# Shaping a minibinder against the flagellar protein FliL

The target is FliL, a flagellar protein from Oceanospirillaceae. Its binding site combines strands, a loop that extends from them, and the face of a neighboring helix.

Target sequence: MVKRYLGILCMALMLGAGNSYAVSFVNFDEHFTTNFGDPEKPKLSYLRVNVALKVDNDTIATQVRNHTPYIRDLIISHLVKQQVDTVRTAEAKNQMLQDILAEIQAFLTEEEGDSLVQEVLFTEFIVQE

Starting binder, 79 residues: SNQIEIDREEFERLVNEAKELIEKVEDPELKEIAEEILRQMIQSFEAKGGREAEKKFEHVRRHIIFIRKILKRDEEAAQ

Modelled complex:
């Protein structure tokens, strides 16, 4: 008897806890498209990526969107630095995401008094050689 | 004020150069990529609170180089 009631109570508590937790994402309307690697080499190598920024809620998402042009430029500056031989690896992608996040957070801390962005994600990552 | 006007004139010249290069691209997929880069170039140059003027022009020149590479690839594919 008691075991059955405890199971129902635990399930109800898990549902309640889940409902108190919300996040939002800042998405970008256009891809980030750029050449990368050595500019002196004649071969055309380019990235076509998209990004989402994870934030706590829609109010914070609105604050972050005010900085979209600068954040786009930050992201492009990291993509152009990538090397043709390593860019497809998980290690390079993870390092990029960490570096981009750190620079966005530093910028937003200076401009807004708070880092605001929790995580940077690639939602699309195409390498064309 | 004089430096701002000089920088704007140089930027507009570079935008016109990019447009002329893009006009020559025949492959529709490559042309779309070049047009996307031109939009990004304009967006980056006009970004408020962005990098210093010298670094902005460095990025603009990089975008122009990329558009030239697109045109070269298009021309080579036409052979």
């Amino acid at each position: 008897m008691v075991k059955r009631y405890l199971g129902i109570l635990c399930m109800a508590l898990m549902l309640g806890a889940g409902n108190s937790y919300a996040v939002s994402f800042v998405n970008f309307d256009e891809h980030f498209t750029t050449n990368f690697g050595d500019p002196e080499k004649p071969k055309l190598s380019y990235l076509r990526v998209n990004v989402a920024l994870k934030v706590d809620n829609d109010t914070i998402a609105t604050q972050v969107r005010n900085h979209t042009p600068y954040i786009r430029d930050l992201i492009i500056s990291h993509l152009v630095k990538q090397q043709v031989d390593t860019v497809r690896t998980a290690e390079a992608k993870n390092q990029m995401l960490q570096d981009i996040l750190a620079e966005i957070q530093a910028f937003l801390t200076e401009e807004e008094g708070d880092s605001l962005v929790q995580e940077v994600l690639f939602t699309e990552f195409i390498v064309q050689e | 004020s004089n430096q701002i006007e000089i920088d704007r004139e140089e930027f507009e010249r570079l935008v016109n150069e990019a447009k002329e290069l893009i006009e020559k691209v025949e492959d529709p997929e490559l042309k779309e990529i070049a047009e996307e880069i031109l939009r990004q170039m304009i967006q980056s140059f006009e970004a408020k609170g962005g990098r210093e003027a010298e670094k902005k022009f460095e990025h603009v020149r990089r975008h122009i180089i990329f558009i030239r590479k697109i045109l070269k690839r298009d021309e080579e594919a036409a052979q």

The binder's second helix lies against target T33 on a strand and target R72 and D73 on the helix. Its third helix reaches the target loop around P39 and L44. Every structure and effect on binding here comes from a computational model, and none is measured. Each step makes one or more replacements in the parent, the best design so far, and is compared with it.

## The edges of the site

What happens with H59I, in the binder's third helix? The replacement is predicted to be neutral, so the parent stays. Isoleucine rests against target S77 just as histidine does, and binder I65 picks up a contact with target P39. The imidazole ring appears to offer nothing special here.

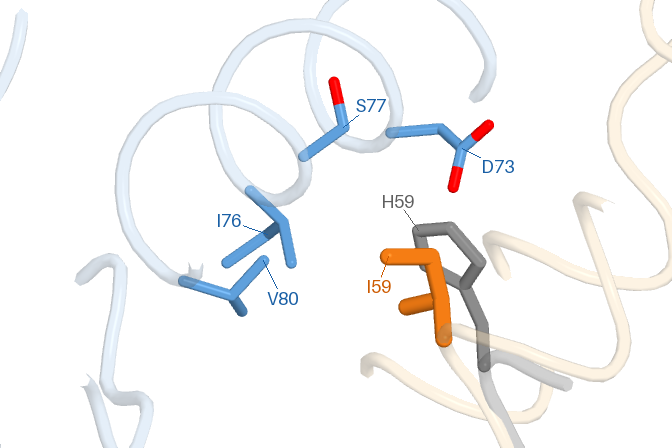
H59I, with the old side chain in gray, the new one in orange, and target D73, I76, S77 and V80 in blue. The close-ups each come from a single predicted structure, whose polar contacts are dashed; the text counts only contacts that most of the models share.

How does the second helix take R39V? Computed binding is about the same, and the replacement is not kept. Binder R39 forms a salt bridge with target E30, while valine makes no lasting contact. In this parent, at least, the bridge seems dispensable.

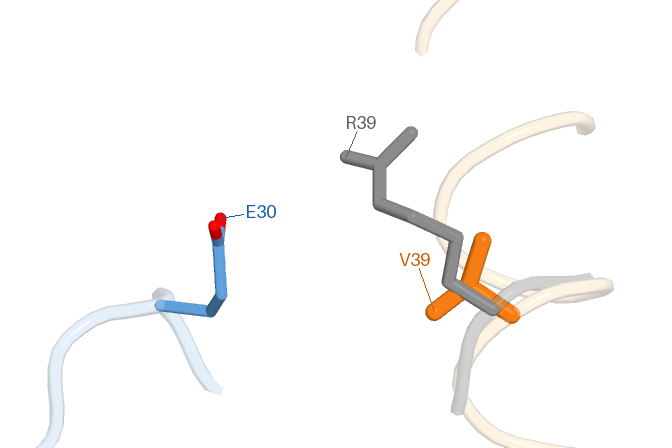
R39V beside target E30.

## The target's loop and strands

What about K69N/R73L, near the end of the third helix? The calculation disfavors the pair. Binder K69 hydrogen bonds to the backbone of target P39 and K41, whereas the shorter asparagine only grazes target L44. Leucine keeps binder R73's contact with target L44 but loses its bond to the target E129 backbone, and binder I70 leaves L44. Lost backbone bonds may explain the cost, though we cannot divide it between the replacements.

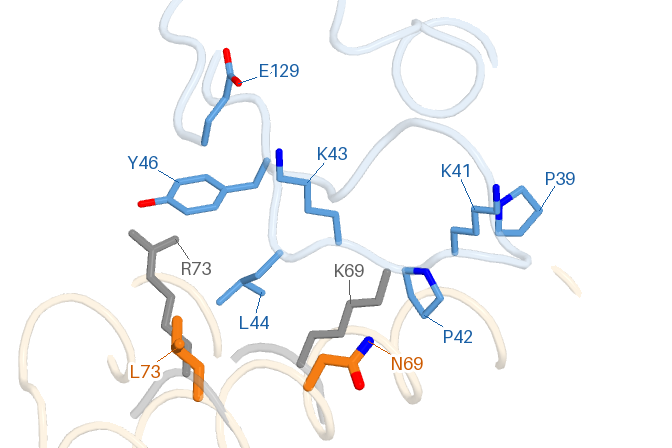
K69N/R73L with target P39, K41, L44 and E129 among the residues shown.

Suppose K69N is paired with a second-helix replacement, as I37R/K69N? Computed binding goes down sharply. In the parent, binder I37 lies against target T33 and binder K69 bonds to the loop backbone. The variant cannot be placed reliably on the target, so there are no new contacts to read. A long, charged arginine may fit poorly in isoleucine's place, but it is never tested alone.

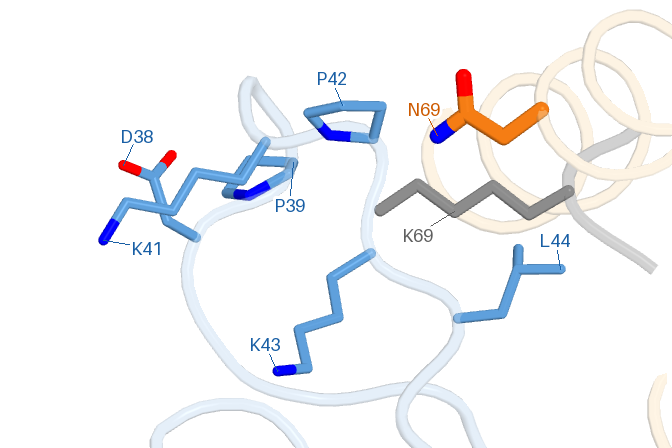
K69N and the target loop around P39, K41 and L44.

How does Q40Y fare in the second helix? It is predicted to be deleterious. Binder Q40 touches target T33 and hydrogen bonds both to its backbone and to target R72. Tyrosine leans on target R72 and I76 without those bonds. An amide can both donate and accept hydrogen bonds, which probably suits this spot between strand and helix better than a bulky ring.

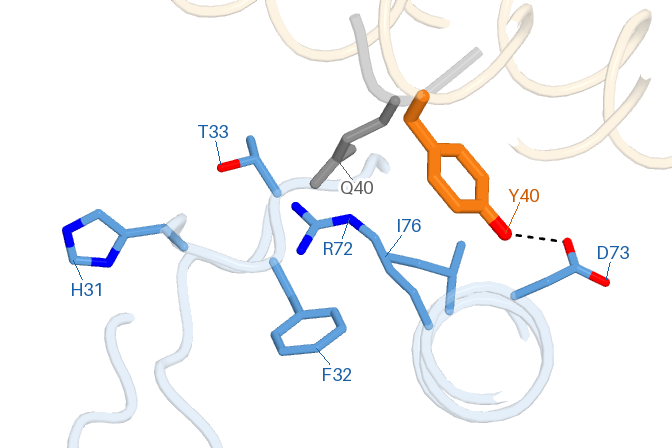
Q40Y among target H31, F32, T33, R72, D73 and I76.

And F66I, in the third helix? Computed binding goes down. The binder's phenylalanine spreads across target T33, T34, N35, L44 and Y46, while isoleucine reaches only T34 and N35. It seems to surrender surface without offering any new kind of interaction in return.

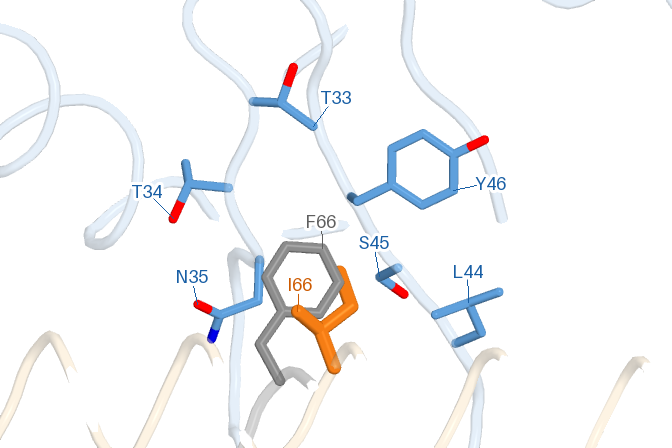
F66I facing target T33, T34, N35, L44, S45 and Y46.

What follows from E36L/I70Y, which alters both contacting helices? This combination is disfavored. Binder E36 hydrogen bonds to target T33 and pairs with the charge of target R48, whereas leucine merely touches T33. Tyrosine at binder position 70 keeps isoleucine's contact with target L44. The binder also shifts, separating its R51 from target D73 and its F66 from target T34 and Y46, so several losses could contribute.

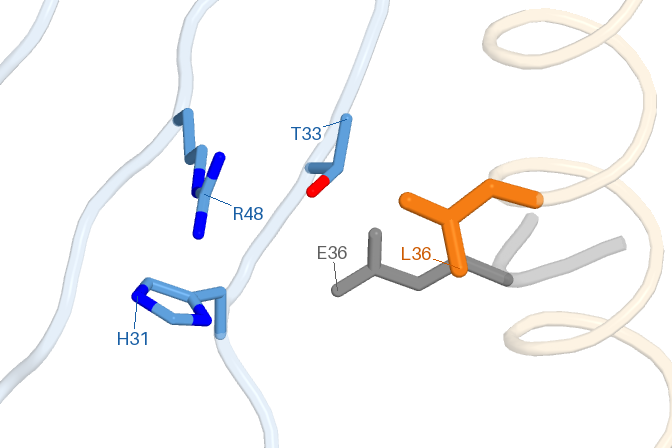
E36L next to target H31, T33 and R48.

## The binder's connecting loop and its flanking helices

What does G49V do in the loop between these helices? The prediction is that it is deleterious. Glycine only brushes target Y70 and F107, and valine finds no stable partner. Yet the binder moves, and its R51 loses the salt bridge to target D73. Glycine allows backbone angles that valine resists, so the effect may pass through the shape of the loop.

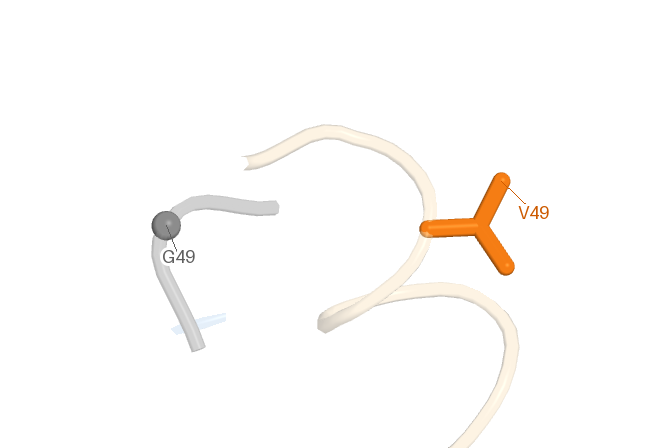
G49V, with the old binder laid onto the new pose and no target residue near enough to draw.

Now what of E36D/I70Y? It comes out neutral in the calculation and is not adopted. Aspartate gives up the bridge to target R48 but hydrogen bonds to target H31 and T33. The binder's new tyrosine again sits on target L44, and the pose again shifts. Since this variant differs from E36L/I70Y only at position 36, aspartate is favored over leucine there, plausibly because it can still bond to the strand.

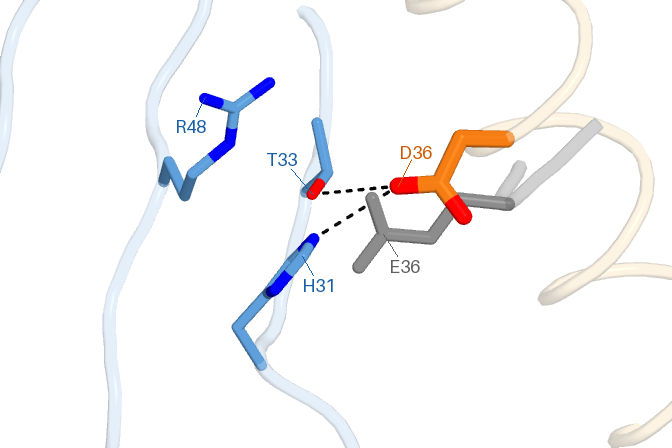
E36D with target H31, T33 and R48.

Back in the connecting loop, what is the effect of R51T? Computed binding hardly moves, and the starting design remains the parent. Arginine's salt bridge to target D73 becomes a hydrogen bond from threonine, suggesting that an uncharged polar partner serves about as well here.

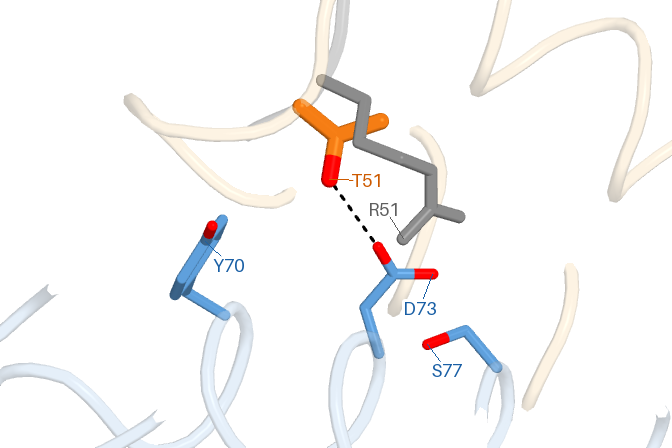
R51T near target Y70, D73 and S77.

## Around target N35 and the helix face

Where does F66Q take the third helix? Computed binding goes up greatly, and this design becomes the parent. In place of the ring's broad packing, glutamine hydrogen bonds to target N35 and the F36 backbone, and touches target P39. The binder resettles, bringing its L30 and I37 onto target L44, although some contacts go, including binder Q40's bond to the target T33 backbone. Unlike isoleucine, glutamine can satisfy polar groups at the base of the loop, which may be why the two fare so differently.

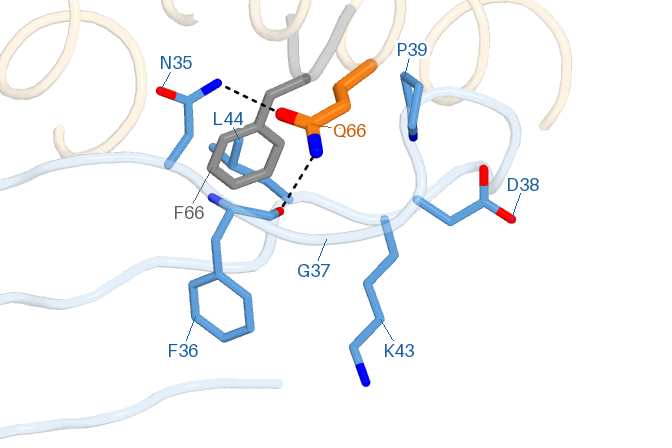
F66Q, with the old binder laid onto the new pose, amid target residues including N35, F36, P39 and L44.

What does M41K/K48R do to this parent's second helix? The pair is predicted to be beneficial and is carried forward. Binder M41 lies against target T34 and V80, while lysine instead hydrogen bonds to target N35. Binder K48 scarcely reaches target Y70 and D73, but arginine's broad charged group lies against both, hydrogen bonding to the tyrosine and forming a salt bridge with the aspartate. Binder Q40 regains the target T33 backbone as binder E36 loses target R48. Either replacement, or both, could supply the gain.

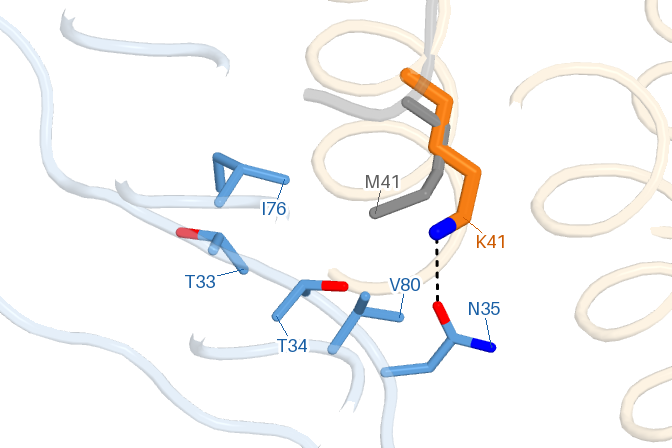
M41K among target T33, T34, N35, I76 and V80.

How is R39Q received in the same helix? The calculation disfavors it. Glutamine loses the salt bridge to target E30, and binder Q40 loses contacts with target H31 and F32, although binder E36 recovers target R48. Recall that R39V removes the same bridge without a computed cost. Both the parent and the substitute differ now, so the bridge's value may depend on its surroundings, but the contacts do not settle this.

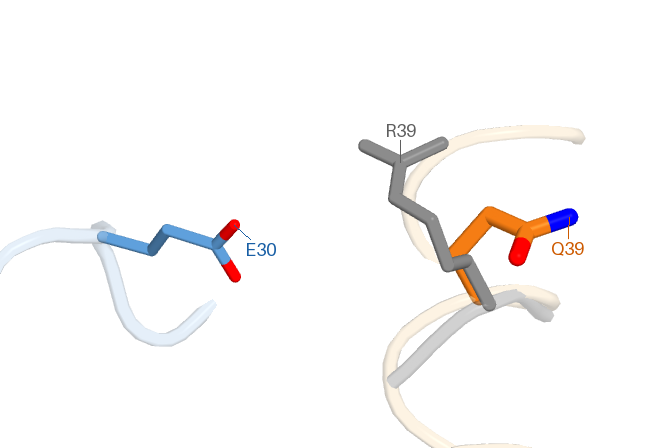
R39Q beside target E30.

What would you expect from K56Y/H63F, in the third helix? Computed binding rises, and both replacements join the parent. Tyrosine exchanges lysine's salt bridge with target D73 for a hydrogen bond and packing against that residue. Phenylalanine settles onto target N35 and L44, which histidine only skims. Binder E36 also regains target R48, and binder K55 bonds to target S77. The rings may fill the interface more fully, though their separate shares are unknown.

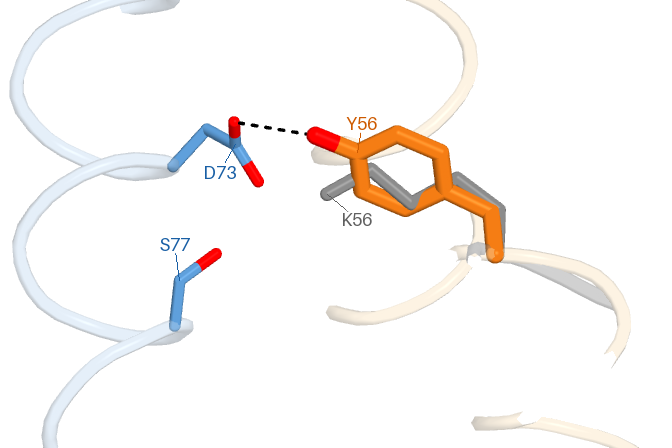
K56Y with target D73 and S77.

How about I33V/K41L, in the second helix? This step is predicted to be strongly deleterious. Valine keeps isoleucine's contact with target Y46, while leucine trades lysine's hydrogen bond to target N35 for packing against target V80. Binder Q40 and S44 also lose their bonds to target R72 and D73, respectively. Disruption of this polar network is a plausible cause, but the smaller valine may contribute too.

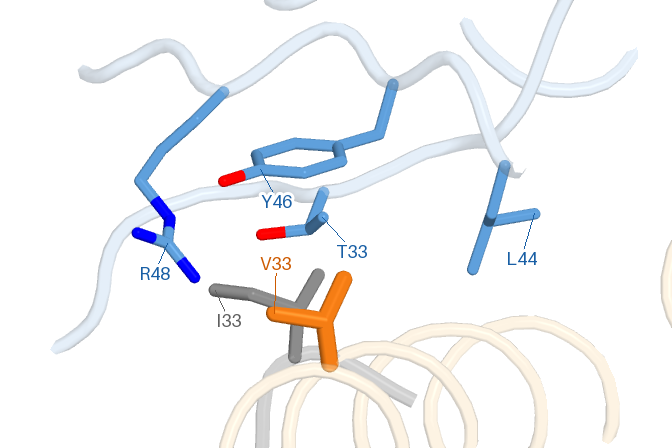
I33V near target T33, L44, Y46 and R48.

What comes of Q66D/R73S, in the third helix? The predicted effect is neutral, and the parent is retained. Aspartate keeps glutamine's bond to target N35 and its contact with target L44, but not those with target P39 and the K43 backbone. Serine loses arginine's hold on target P42. Binder K69 gains bonds to the loop backbone, while binder L30, I37 and F63 leave target L44, so gains and losses may cancel.

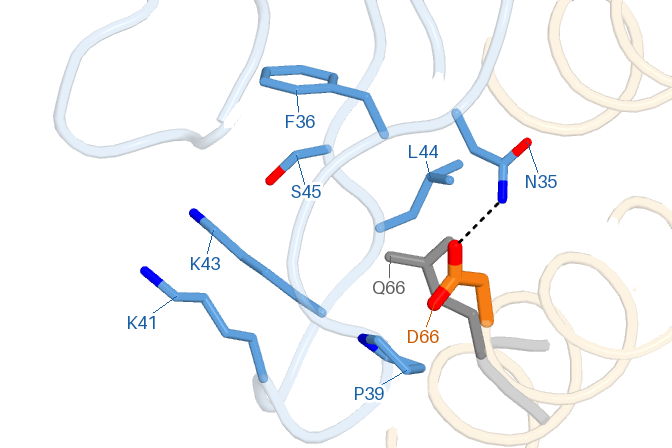
Q66D with target N35 and loop residues including F36, P39, K43 and L44.

## The interface as a whole

The best design carries M41K/K48R/K56Y/H63F/F66Q. Its interface is modelled with confidence, and its predicted binding is far better than that of the starting design.

Its sequence: SNQIEIDREEFERLVNEAKELIEKVEDPELKEIAEEILRQKIQSFEARGGREAEKYFEHVRRFIIQIRKILKRDEEAAQ

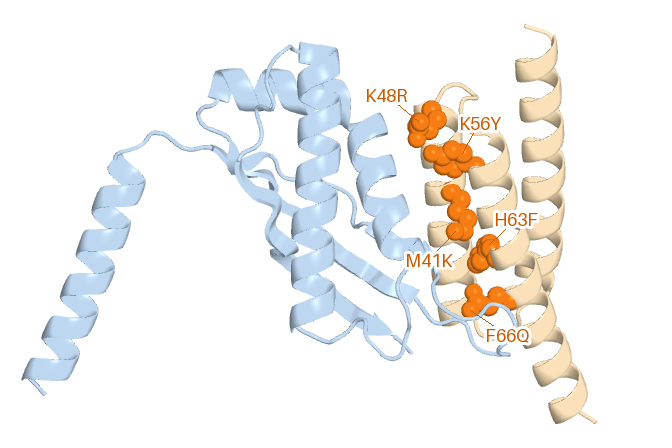
The final complex, with the target in pale blue, the binder in pale orange, and side chains that differ from the start as orange spheres.

So what does FliL want from a binder? The predictions favor hydrogen-bonding partners for target N35. The clearest case is glutamine at binder position 66, where aspartate is also tolerated alongside R73S. Lysine at binder position 41 reaches the same residue. Around these bonds, nonpolar binder L30, I37, F63 and I70 cover target L44, and binder I33 meets target Y46.

Along the strand at target T33, the calculation favors glutamine at binder position 40 and an acidic side chain at 36. In the later parent it also prefers arginine to glutamine at binder position 39, opposite target E30. On the helix, it favors designs with binder R48 and Y56, which both pack against and bond to target D73, although each arrives as part of a pair.

The predictions argue against tyrosine at binder position 40, leucine at 36, isoleucine at 66, and valine in place of the loop glycine at 49. They also disfavor K69N/R73L and, most strongly, I37R/K69N and I33V/K41L. Overall, they favor a binder that keeps its hydrogen bonds to the target's strand and helix and places its nonpolar packing beside them.